Nanobody substitutions against a Crp/Fnr family regulator

Target, a Crp/Fnr family transcriptional regulator from Flavobacteriaceae: MIKRSEKMQYEFDRLLDDLKNENEDAFNELLGIYKQGSCRKGETLIQIHKPCTNLYWITSGIVKQYQDREDGTRYTKWFVFEGDLLSSPHSFKFGDPSSEGAEALEDCEFMYMSRADGDALCEKYSCVNTFFKLLAELYFIEANARVFFMQAYSAKEKYDHIMKYNSHMLLRLPQKEIASFLGIRKETLSRIRKYS

Starting nanobody, numbered sequentially along the chain: QVQLVESGGGLVQPGGSLRLSCAASRSPFPLLFAGWYRQAPGKERESVASHANNGKTAYADSVKGRFTISRDNAKNTVYLQMNSLKPEDTAVYYCTTKFLFGLGESWGQGTQVTVSS

Predicted complex (target, then binder):
């Protein structure tokens, strides 16, 4: 969603190739611990108040990440599209009940692995441990950039950035979901789209 | 890593047709998402069409019914069939792709489409 730098994309593109080149058995076993899954529009992949010890890679569809405030108000955090990682990092790390949820906005397909399977493989192959360390570093960098984007940009500036770099969101997401993400009313979004 | 080469642009009369191709370099993983964007002089880049792994497509209102996105997974190639072209379709057209594990959000150099009135 935020434009990934050329340097960041180069690092992402190399992760699995570097693992395969270092140890092809480790690469094959890593791919082998992933399971296939699917869900229908409106179903949850991550449920608030339940442990979520899986990592997900979305292969089809769109997933909304959200959290609830104490008053029950639901806030959209982010959207996860094909090729992207979905996780509840605190719950994945510690096994605690998740403070965040993830709901399918359309029928979804995904691959997933458990924390336990990942840990076992990291113990067997040090290069798999390196792979997950590098992956976590890259996603931490992106999460940090996301905070600045969400905090420092006006709704119009966010919309203009999406139009410039990720306008497929504007084609695929319901208008209400885009407005919620931008923190504006649907009517305001309609005016922004009309005059952009 | 993944490189994209767009082709098939050119000069065409209003009402004409063109077929754009986007060849992605070799990837060991399935193509999960493909899209076409365009940028006219002095305008922001805009999404024209998208094709998700499950066959779902989406189109900008301005091209709906005239443009068709498709792909050939065996060739890692994405197509945009453009029919009933209008002068307002004049732009550089770019493709983008996404592959499994965060791979390959790449942009090509683009291909020029000019619809002369």
């Amino acid at each position: 969603m935020i434009k990934r730098s050329e340097k960041m994309q180069y690092e992402f593109d190399r992760l699995l190739d570097d693992l395969k080149n270092e140890n092809e058995d480790a690469f094959n076993e890593l791919l082998g611990i992933y399971k296939q899954g699917s869900c229908r529009k409106g179903e949850t992949l991550i449920q608030i108040h339940k442990p979520c010890t899986n990592l997900y890679w979305i292969t089809s569809g769109i997933v909304k990440q959200y959290q609830d405030r104490e008053d029950g108000t639901r806030y959209t955090k982010w959207f996860v599209f094909e090729g992207d990682l979905l996780s509840s990092p605190h719950s994945f790390k510690f096994g605690d009940p998740s403070s965040e949820g993830a709901e399918a906005l359309e029928d979804c397909e995904f691959m997933y692995m458990s924390r336990a399977d990942g840990d076992a493989l990291c113990e067997k192959y040090s290069c798999v441990n390196t792979f997950f360390k590098l992956l976590a570093e890259l996603y931490f960098i992106e999460a940090n950039a996301r905070v600045f984007f969400m905090q420092a940009y006006s709704a119009k500036e966010k919309y203009d950035h999406i139009m410039k770099y990720n306008s497929h969101m504007l084609l695929r997401l319901p208008q209400k979901e885009i407005a919620s993400f931008l923190g504006i009313r649907k009517e305001t979004l309609s005016r922004i789209r009309k005059y952009s | 890593q993944v490189q994209l080469v767009e082709s098939g642009g050119g000069l065409v009369q209003p009402g004409g047709s063109l077929r754009l191709s986007c060849a992605a370099s070799r990837s060991p993983f399935p193509l999960l998402f493909a899209g076409w964007y365009r940028q006219a002089p002095g305008k922001e880049r805009e999404s024209v069409a998208s094709h998700a792994n499950n066959g779902k497509t989406a189109y900008a209102d301005s091209v709906k019914g005239r443009f068709t996105i498709s792909r050939d997974n065996a060739k890692n190639t994405v197509y945009l069939q453009m029919n009933s072209l209008k002068p307002e379709d004049t732009a550089v057209y770019y493709c983008t792709t996404k592959f499994l594990f965060g791979l390959g959000e790449s942009w090509g150099q683009g291909t020029q489409v000019t619809v002369s009135s």

All structures and binding outcomes here are computed predictions, not measurements.

1. The binder is changed by Pro28 to Asp and Leu32 to Arg, both in CDR1. What follows is a large predicted impairment of binding. In the starting design, Leu32 rests against target Thr59 and Glu82, and Pro28 grazes target Asp17. The mutant cannot be placed reliably on the target, and neither new charge can be blamed alone. The starting design remains the current lead.

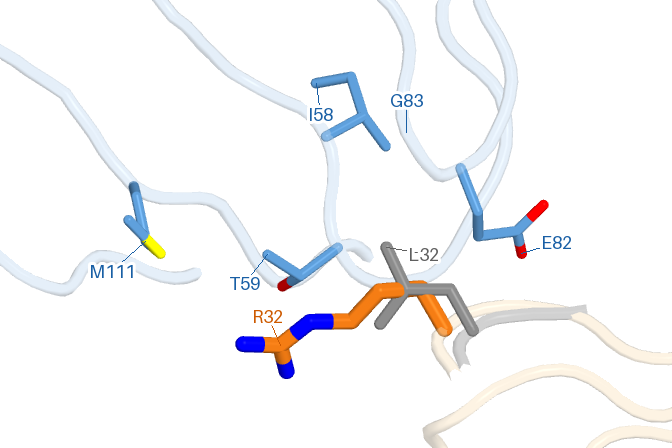
Binder Leu32 to Arg, with the old side chain gray, the new one orange, and target residues including Thr59, Glu82 and Met111 blue. Each close-up shows one of several predicted models, with close polar atoms joined by dashes; some don't hold up in repeat predictions, and the text doesn't count them.

2. There is reason to expect that Gly104 to Tyr, in CDR3, makes binding weaker. The glycine backbone hydrogen-bonds to target Asp13. Tyrosine also bonds to Asp13 and lies against it and target Gln9, but the backbone bond from binder Gly102 to Gln9 is among the contacts lost. The added bulk may shift the loop. The substitution is dropped.

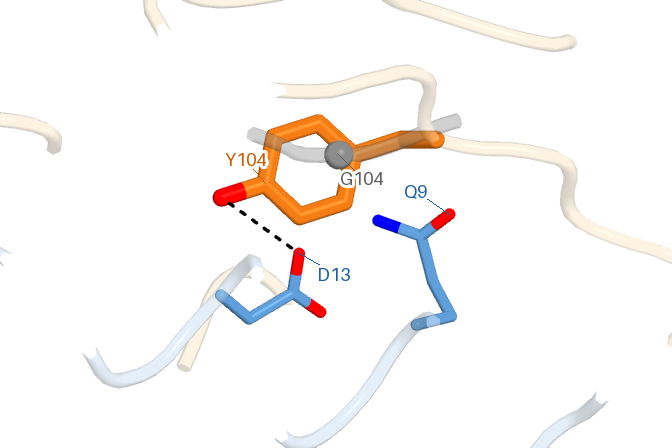
Binder Gly104 to Tyr, beside target Gln9 and Asp13.

3. Against the current lead, Leu103 to Tyr in CDR3 likely wins on predicted binding. Leucine contacts only target Asp13. Tyrosine extends along the same helix to Leu16 and Asp17 and hydrogen-bonds to Asp17. A ring tipped with a hydroxyl seems to suit this partly acidic, partly hydrophobic surface, even though binder Tyr37 and Phe101 give up some contact. This mutant becomes the current lead.

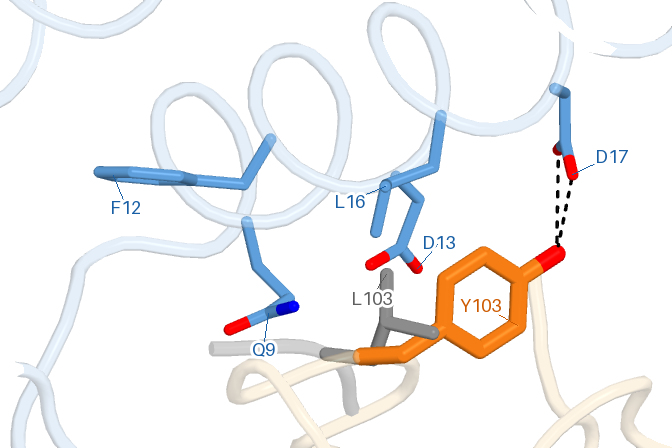
Binder Leu103 to Tyr, with target Asp13, Leu16 and Asp17.

4. Bottom line on Lys98 to Tyr, in CDR3: much poorer predicted binding. Lysine forms a salt bridge with target Asp84 and lies along Glu82 and Gly83. Tyrosine trades these for contact with target His168, and binder Asn53 loses its hydrogen bond to the target Thr59 backbone. Removing the positive charge from this acidic patch is the probable cost. Lys98 stays.

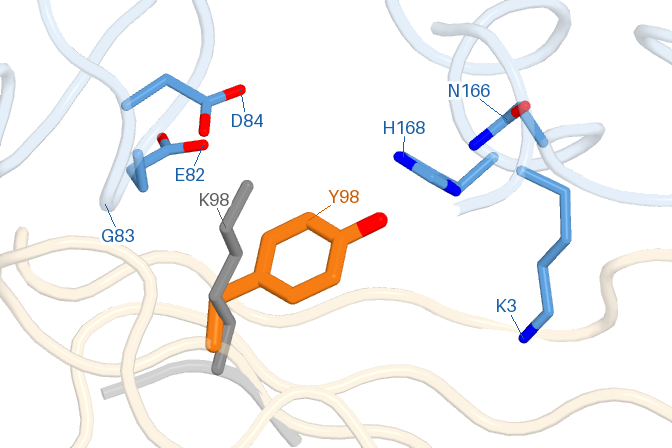
Binder Lys98 to Tyr, with target Glu82, Gly83, Asp84 and His168.

5. The mutant with Ala52 to Leu in CDR2 and Tyr103 to Phe in CDR3, set against the current lead, is modelled as a much weaker binder. Leu52 presses on target Glu82 and Arg172, which alanine only brushes. Phe103 keeps target Asp13 but loses Leu16 and Asp17, and the salt bridge from binder Lys56 to target Glu106 disappears. The missing hydroxyl and crowding at position 52 could both contribute. Neither substitution is kept.

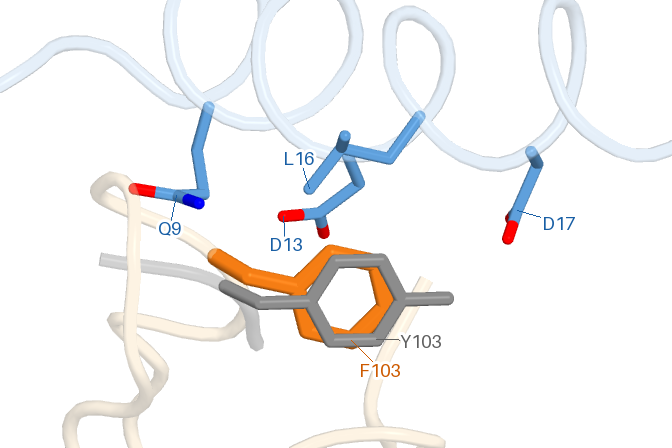
Binder Tyr103 to Phe, with target Gln9, Asp13, Leu16 and Asp17.

6. As a result of Glu105 to Ile, in CDR3, predicted affinity drops. Glutamate sits against target Gln9, whereas isoleucine only skims Gln9 and Arg4. Binder Tyr103 also slips off target Leu16. A branched hydrophobic side chain is plausibly a poor match for these polar neighbours. The current lead is unchanged.

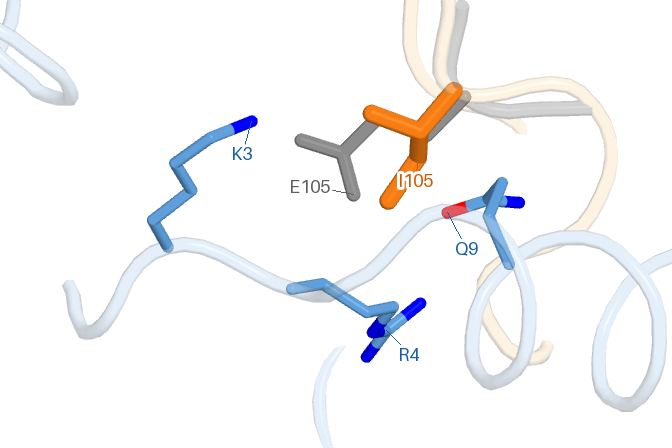
Binder Glu105 to Ile, near target Lys3, Arg4 and Gln9.

7. The binder is changed by Tyr103 to Asp. Predicted binding is severely impaired. No dependable binding arrangement emerges, so the new contacts are unknown. The substitution removes the ring that covers target Leu16 and would put a negative charge beside target Asp13 and Asp17, making repulsion a reasonable explanation. Tyr103 stays.

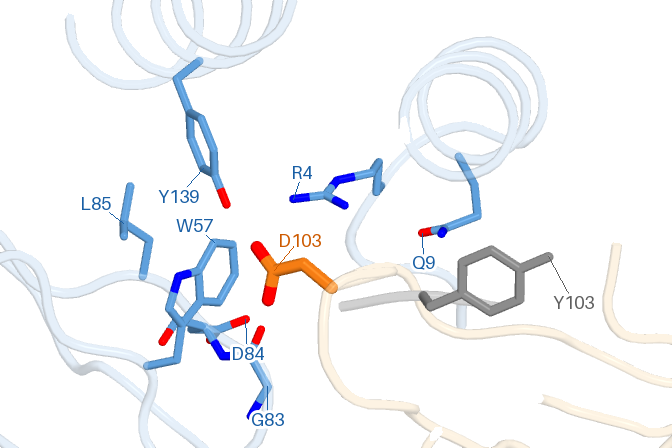
Binder Tyr103 to Asp, laid onto the earlier design's pose, with target residues including Arg4, Gln9, Trp57 and Asp84.

8. There is reason to expect that Phe33 to Arg in CDR1, together with Leu100 to His in CDR3, makes binding far weaker. Phe33 leans on target His168. Arg33 instead forms a salt bridge with target Glu82, but sits near the like charge of target Arg172. His100 keeps leucine's contact with target Met111, while binder Tyr103 loses packing against target Asp17. Repulsion may outweigh the new bridge, though the substitutions are not separated. Both are dropped.

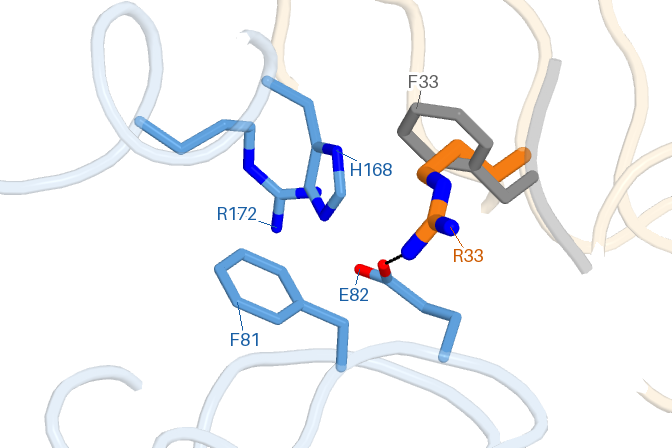
Binder Phe33 to Arg, with target Phe81, Glu82, His168 and Arg172.

9. Against the current lead, Ala58 to Gln in CDR2 with Gly102 to Phe in CDR3 likely loses on predicted binding. Gln58 keeps target Leu171 and adds Arg172. Phe102 reaches target Phe12, Leu15, Trp57 and Leu135 and retains the backbone bond to Gln9, but glycine's backbone pairing with target Gly83 is gone. The extra hydrophobic contact may not repay that loss, although Gln58 could share the blame. Neither is carried forward.

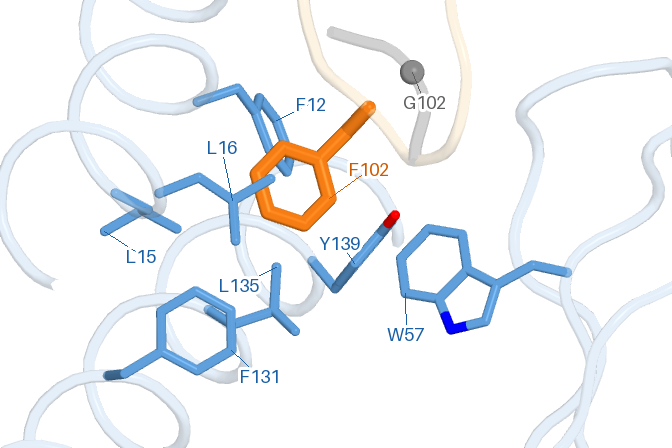
Binder Gly102 to Phe, with target Phe12, Leu15, Trp57 and Leu135.

10. Bottom line on Tyr103 to Pro: much poorer computed binding. The mutant finds no convincing position on the target. Proline cannot reproduce tyrosine's reach along target Asp13, Leu16 and Asp17 or its hydrogen bond, and it may also distort the CDR3 backbone. The current lead stands.

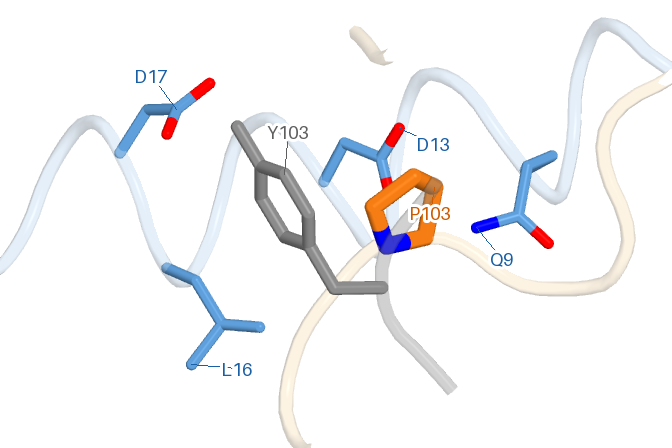
Binder Tyr103 to Pro, laid onto the earlier design's pose, with target Gln9, Asp13, Leu16 and Asp17.

11. The Gly104 to Pro mutant, set against the current lead, is predicted to be a far weaker binder. Its placement is too uncertain to read contacts from. Glycine bonds to target Asp13 through its backbone, and proline has no amide hydrogen to donate. Together with the tyrosine result, this suggests that the position needs a small, flexible residue. Gly104 stays.

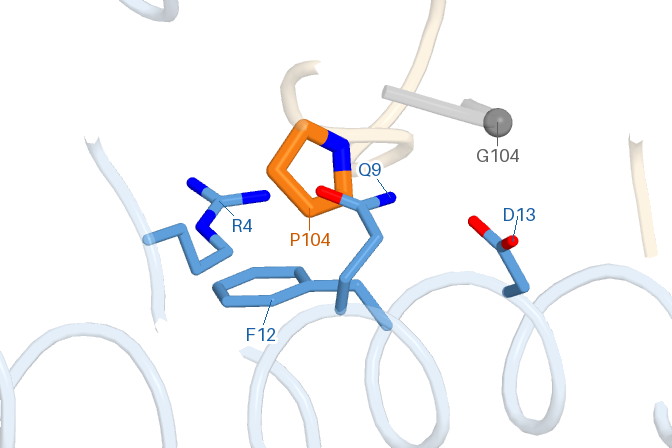
Binder Gly104 to Pro, laid onto the earlier design's pose, with target Arg4, Gln9, Phe12 and Asp13.

12. As a result of Lys98 to Arg and Tyr103 to Leu, some modelled affinity is lost. Arginine keeps the charge but not the salt bridge, making only glancing contact around target Glu82 and Asp84. Leu103 holds target Asp13 and gives up Leu16 and Asp17. Leucine already trails tyrosine in mutant 3, so arginine's own cost is unclear. Both substitutions are set aside.

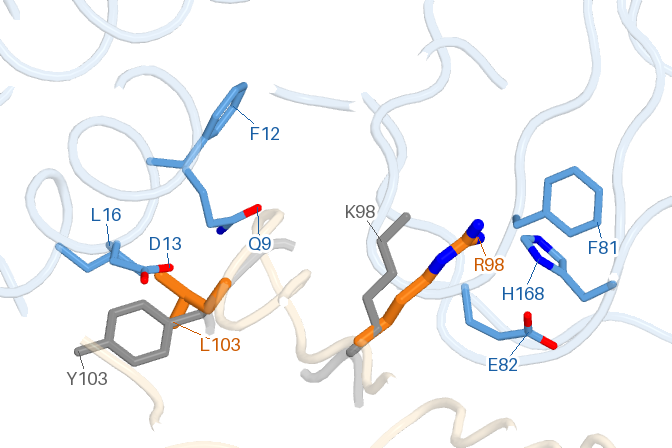
Binder Lys98 to Arg and Tyr103 to Leu, with target Asp13, Leu16, Glu82 and His168.

13. The binder is changed by Pro28 to Tyr in CDR1 and Gly104 to Val in CDR3. What follows is a steep fall in predicted binding. In the current lead, Pro28 just reaches target Lys20 and Gly104 bonds to target Asp13. The mutant yields no trustworthy complex for comparison. Valine fits the pattern of unfavorable replacements for Gly104, but a cost at position 28 cannot be excluded. Neither is kept.

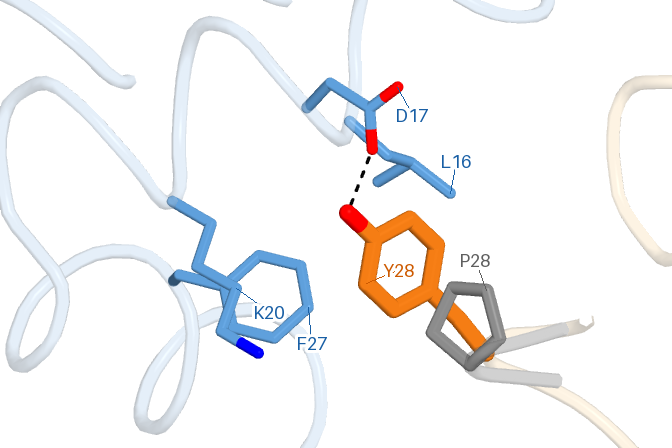
Binder Pro28 to Tyr, with target Leu16, Asp17, Lys20 and Phe27.

14. There is reason to expect that Phe101 to Tyr, in CDR3, makes binding much weaker. Phenylalanine nestles among target Leu31, Tyr34 and Trp57. Tyrosine leaves Leu31, adds target Leu16, Phe131 and Leu135, and hydrogen-bonds to Tyr34. However, binder Gly102 loses its backbone pairing with target Gly83, and binder Tyr103 its packing against target Asp17. Fitting a hydroxyl into this hydrophobic pocket appears to displace the loop. Phe101 stays.

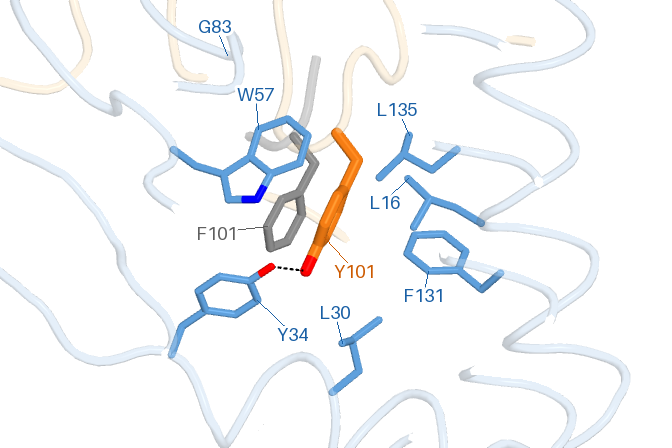
Binder Phe101 to Tyr, with target Leu16, Tyr34, Trp57, Phe131 and Leu135.

15. Against the current lead, Ser50 to Thr in CDR2 with Leu100 to Gln in CDR3 likely wins on predicted binding. Thr50, like serine, only brushes target Leu171 and Arg172, now also His168. Gln100, like leucine, rests on target Met111. These local contacts explain little. Elsewhere, binder Lys98 gains a hydrogen bond to the target Glu82 backbone, and binder Phe33 and Phe101 meet target Arg172 and Met111, respectively. The interface may settle more snugly, though neither substitution can be credited alone. This mutant becomes the current lead.

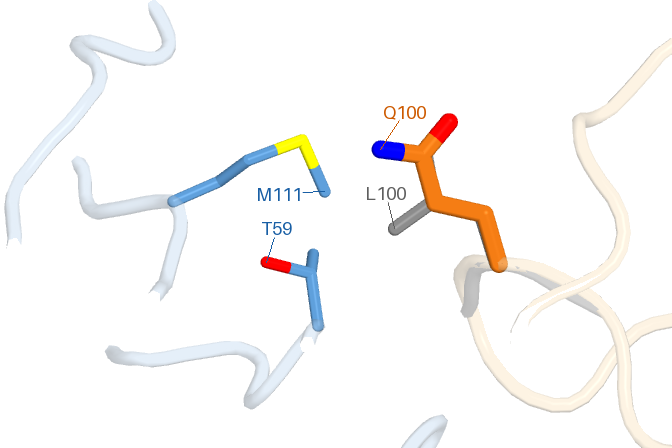
Binder Leu100 to Gln, with target Thr59 and Met111.

16. Bottom line on Tyr59 to Arg in CDR2 and Tyr103 to Arg in CDR3: poorer predicted binding. Binder position 59 stays at the fringe of target Leu171. Arg103 forms a salt bridge with target Asp17 and bonds to the Asp13 backbone, but lacks tyrosine's contact with target Leu16. Charge pairing may not replace the ring, although the effect of Arg59 is not isolated. Both are dropped.

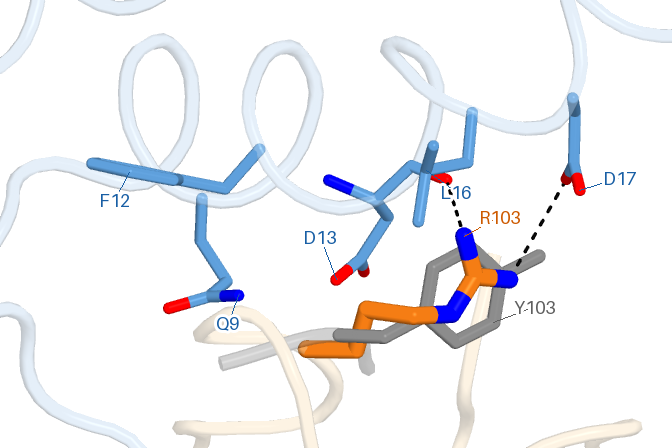
Binder Tyr103 to Arg, with target Asp13, Leu16 and Asp17.

17. The mutant with Phe29 to Val and Leu32 to Lys, both in CDR1, is computed to be a far weaker binder than the current lead. Phe29 covers target Leu16, Phe27 and Leu31, and Leu32 lies against target Thr59 and Glu82. The mutant has no well-defined binding mode. Shrinking one hydrophobic side chain and charging the other could each be responsible. Neither is kept.

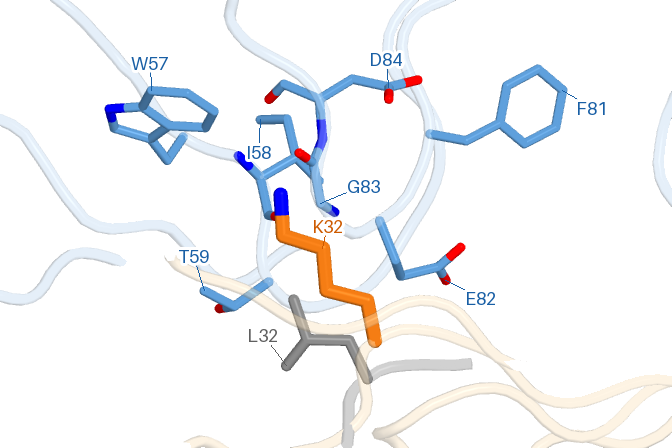
Binder Leu32 to Lys, laid onto the earlier design's pose, with target Trp57, Thr59, Glu82 and Asp84.

The best design overall is mutant 15, which carries Ser50 to Thr, Leu100 to Gln and Leu103 to Tyr and is predicted to bind better than the starting nanobody.

Final sequence: QVQLVESGGGLVQPGGSLRLSCAASRSPFPLLFAGWYRQAPGKERESVATHANNGKTAYADSVKGRFTISRDNAKNTVYLQMNSLKPEDTAVYYCTTKFQFGYGESWGQGTQVTVSS

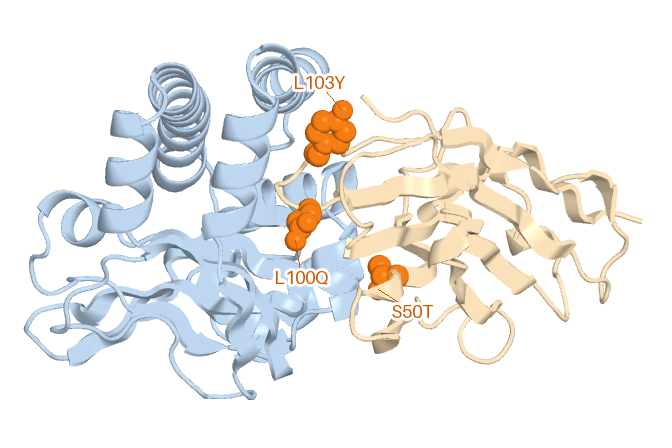
The whole final complex, with the target pale blue, the binder pale orange and side chains that differ from the start as orange spheres.

For this target, the predictions favor an interface carried by CDR3. They favor lysine at binder position 98 to pair with target Asp84, and phenylalanine at 101 for the pocket of target Leu31, Tyr34 and Trp57. At 103 they favor tyrosine, which both covers target Leu16 and hydrogen-bonds to Asp17. Glycines at 102 and 104 appear to let the backbone bond to target Gln9, Gly83 and Asp13, and glutamate is preferred over isoleucine at 105. Binder Thr50 and Gln100 are favored as a pair. In CDR1, hydrophobic Phe29, Leu32 and Phe33 look worth keeping, though that evidence comes only from double substitutions.

The predictions disfavor proline at binder positions 103 and 104, an acid at 103, bulk at 104, a hydroxyl on the ring at 101 and loss of the salt bridge at 98. Every mutant that adds a charge to CDR1 also fares much worse. Extra contacts are no guarantee of better predicted binding, particularly when they come at the expense of the CDR3 backbone hydrogen bonds.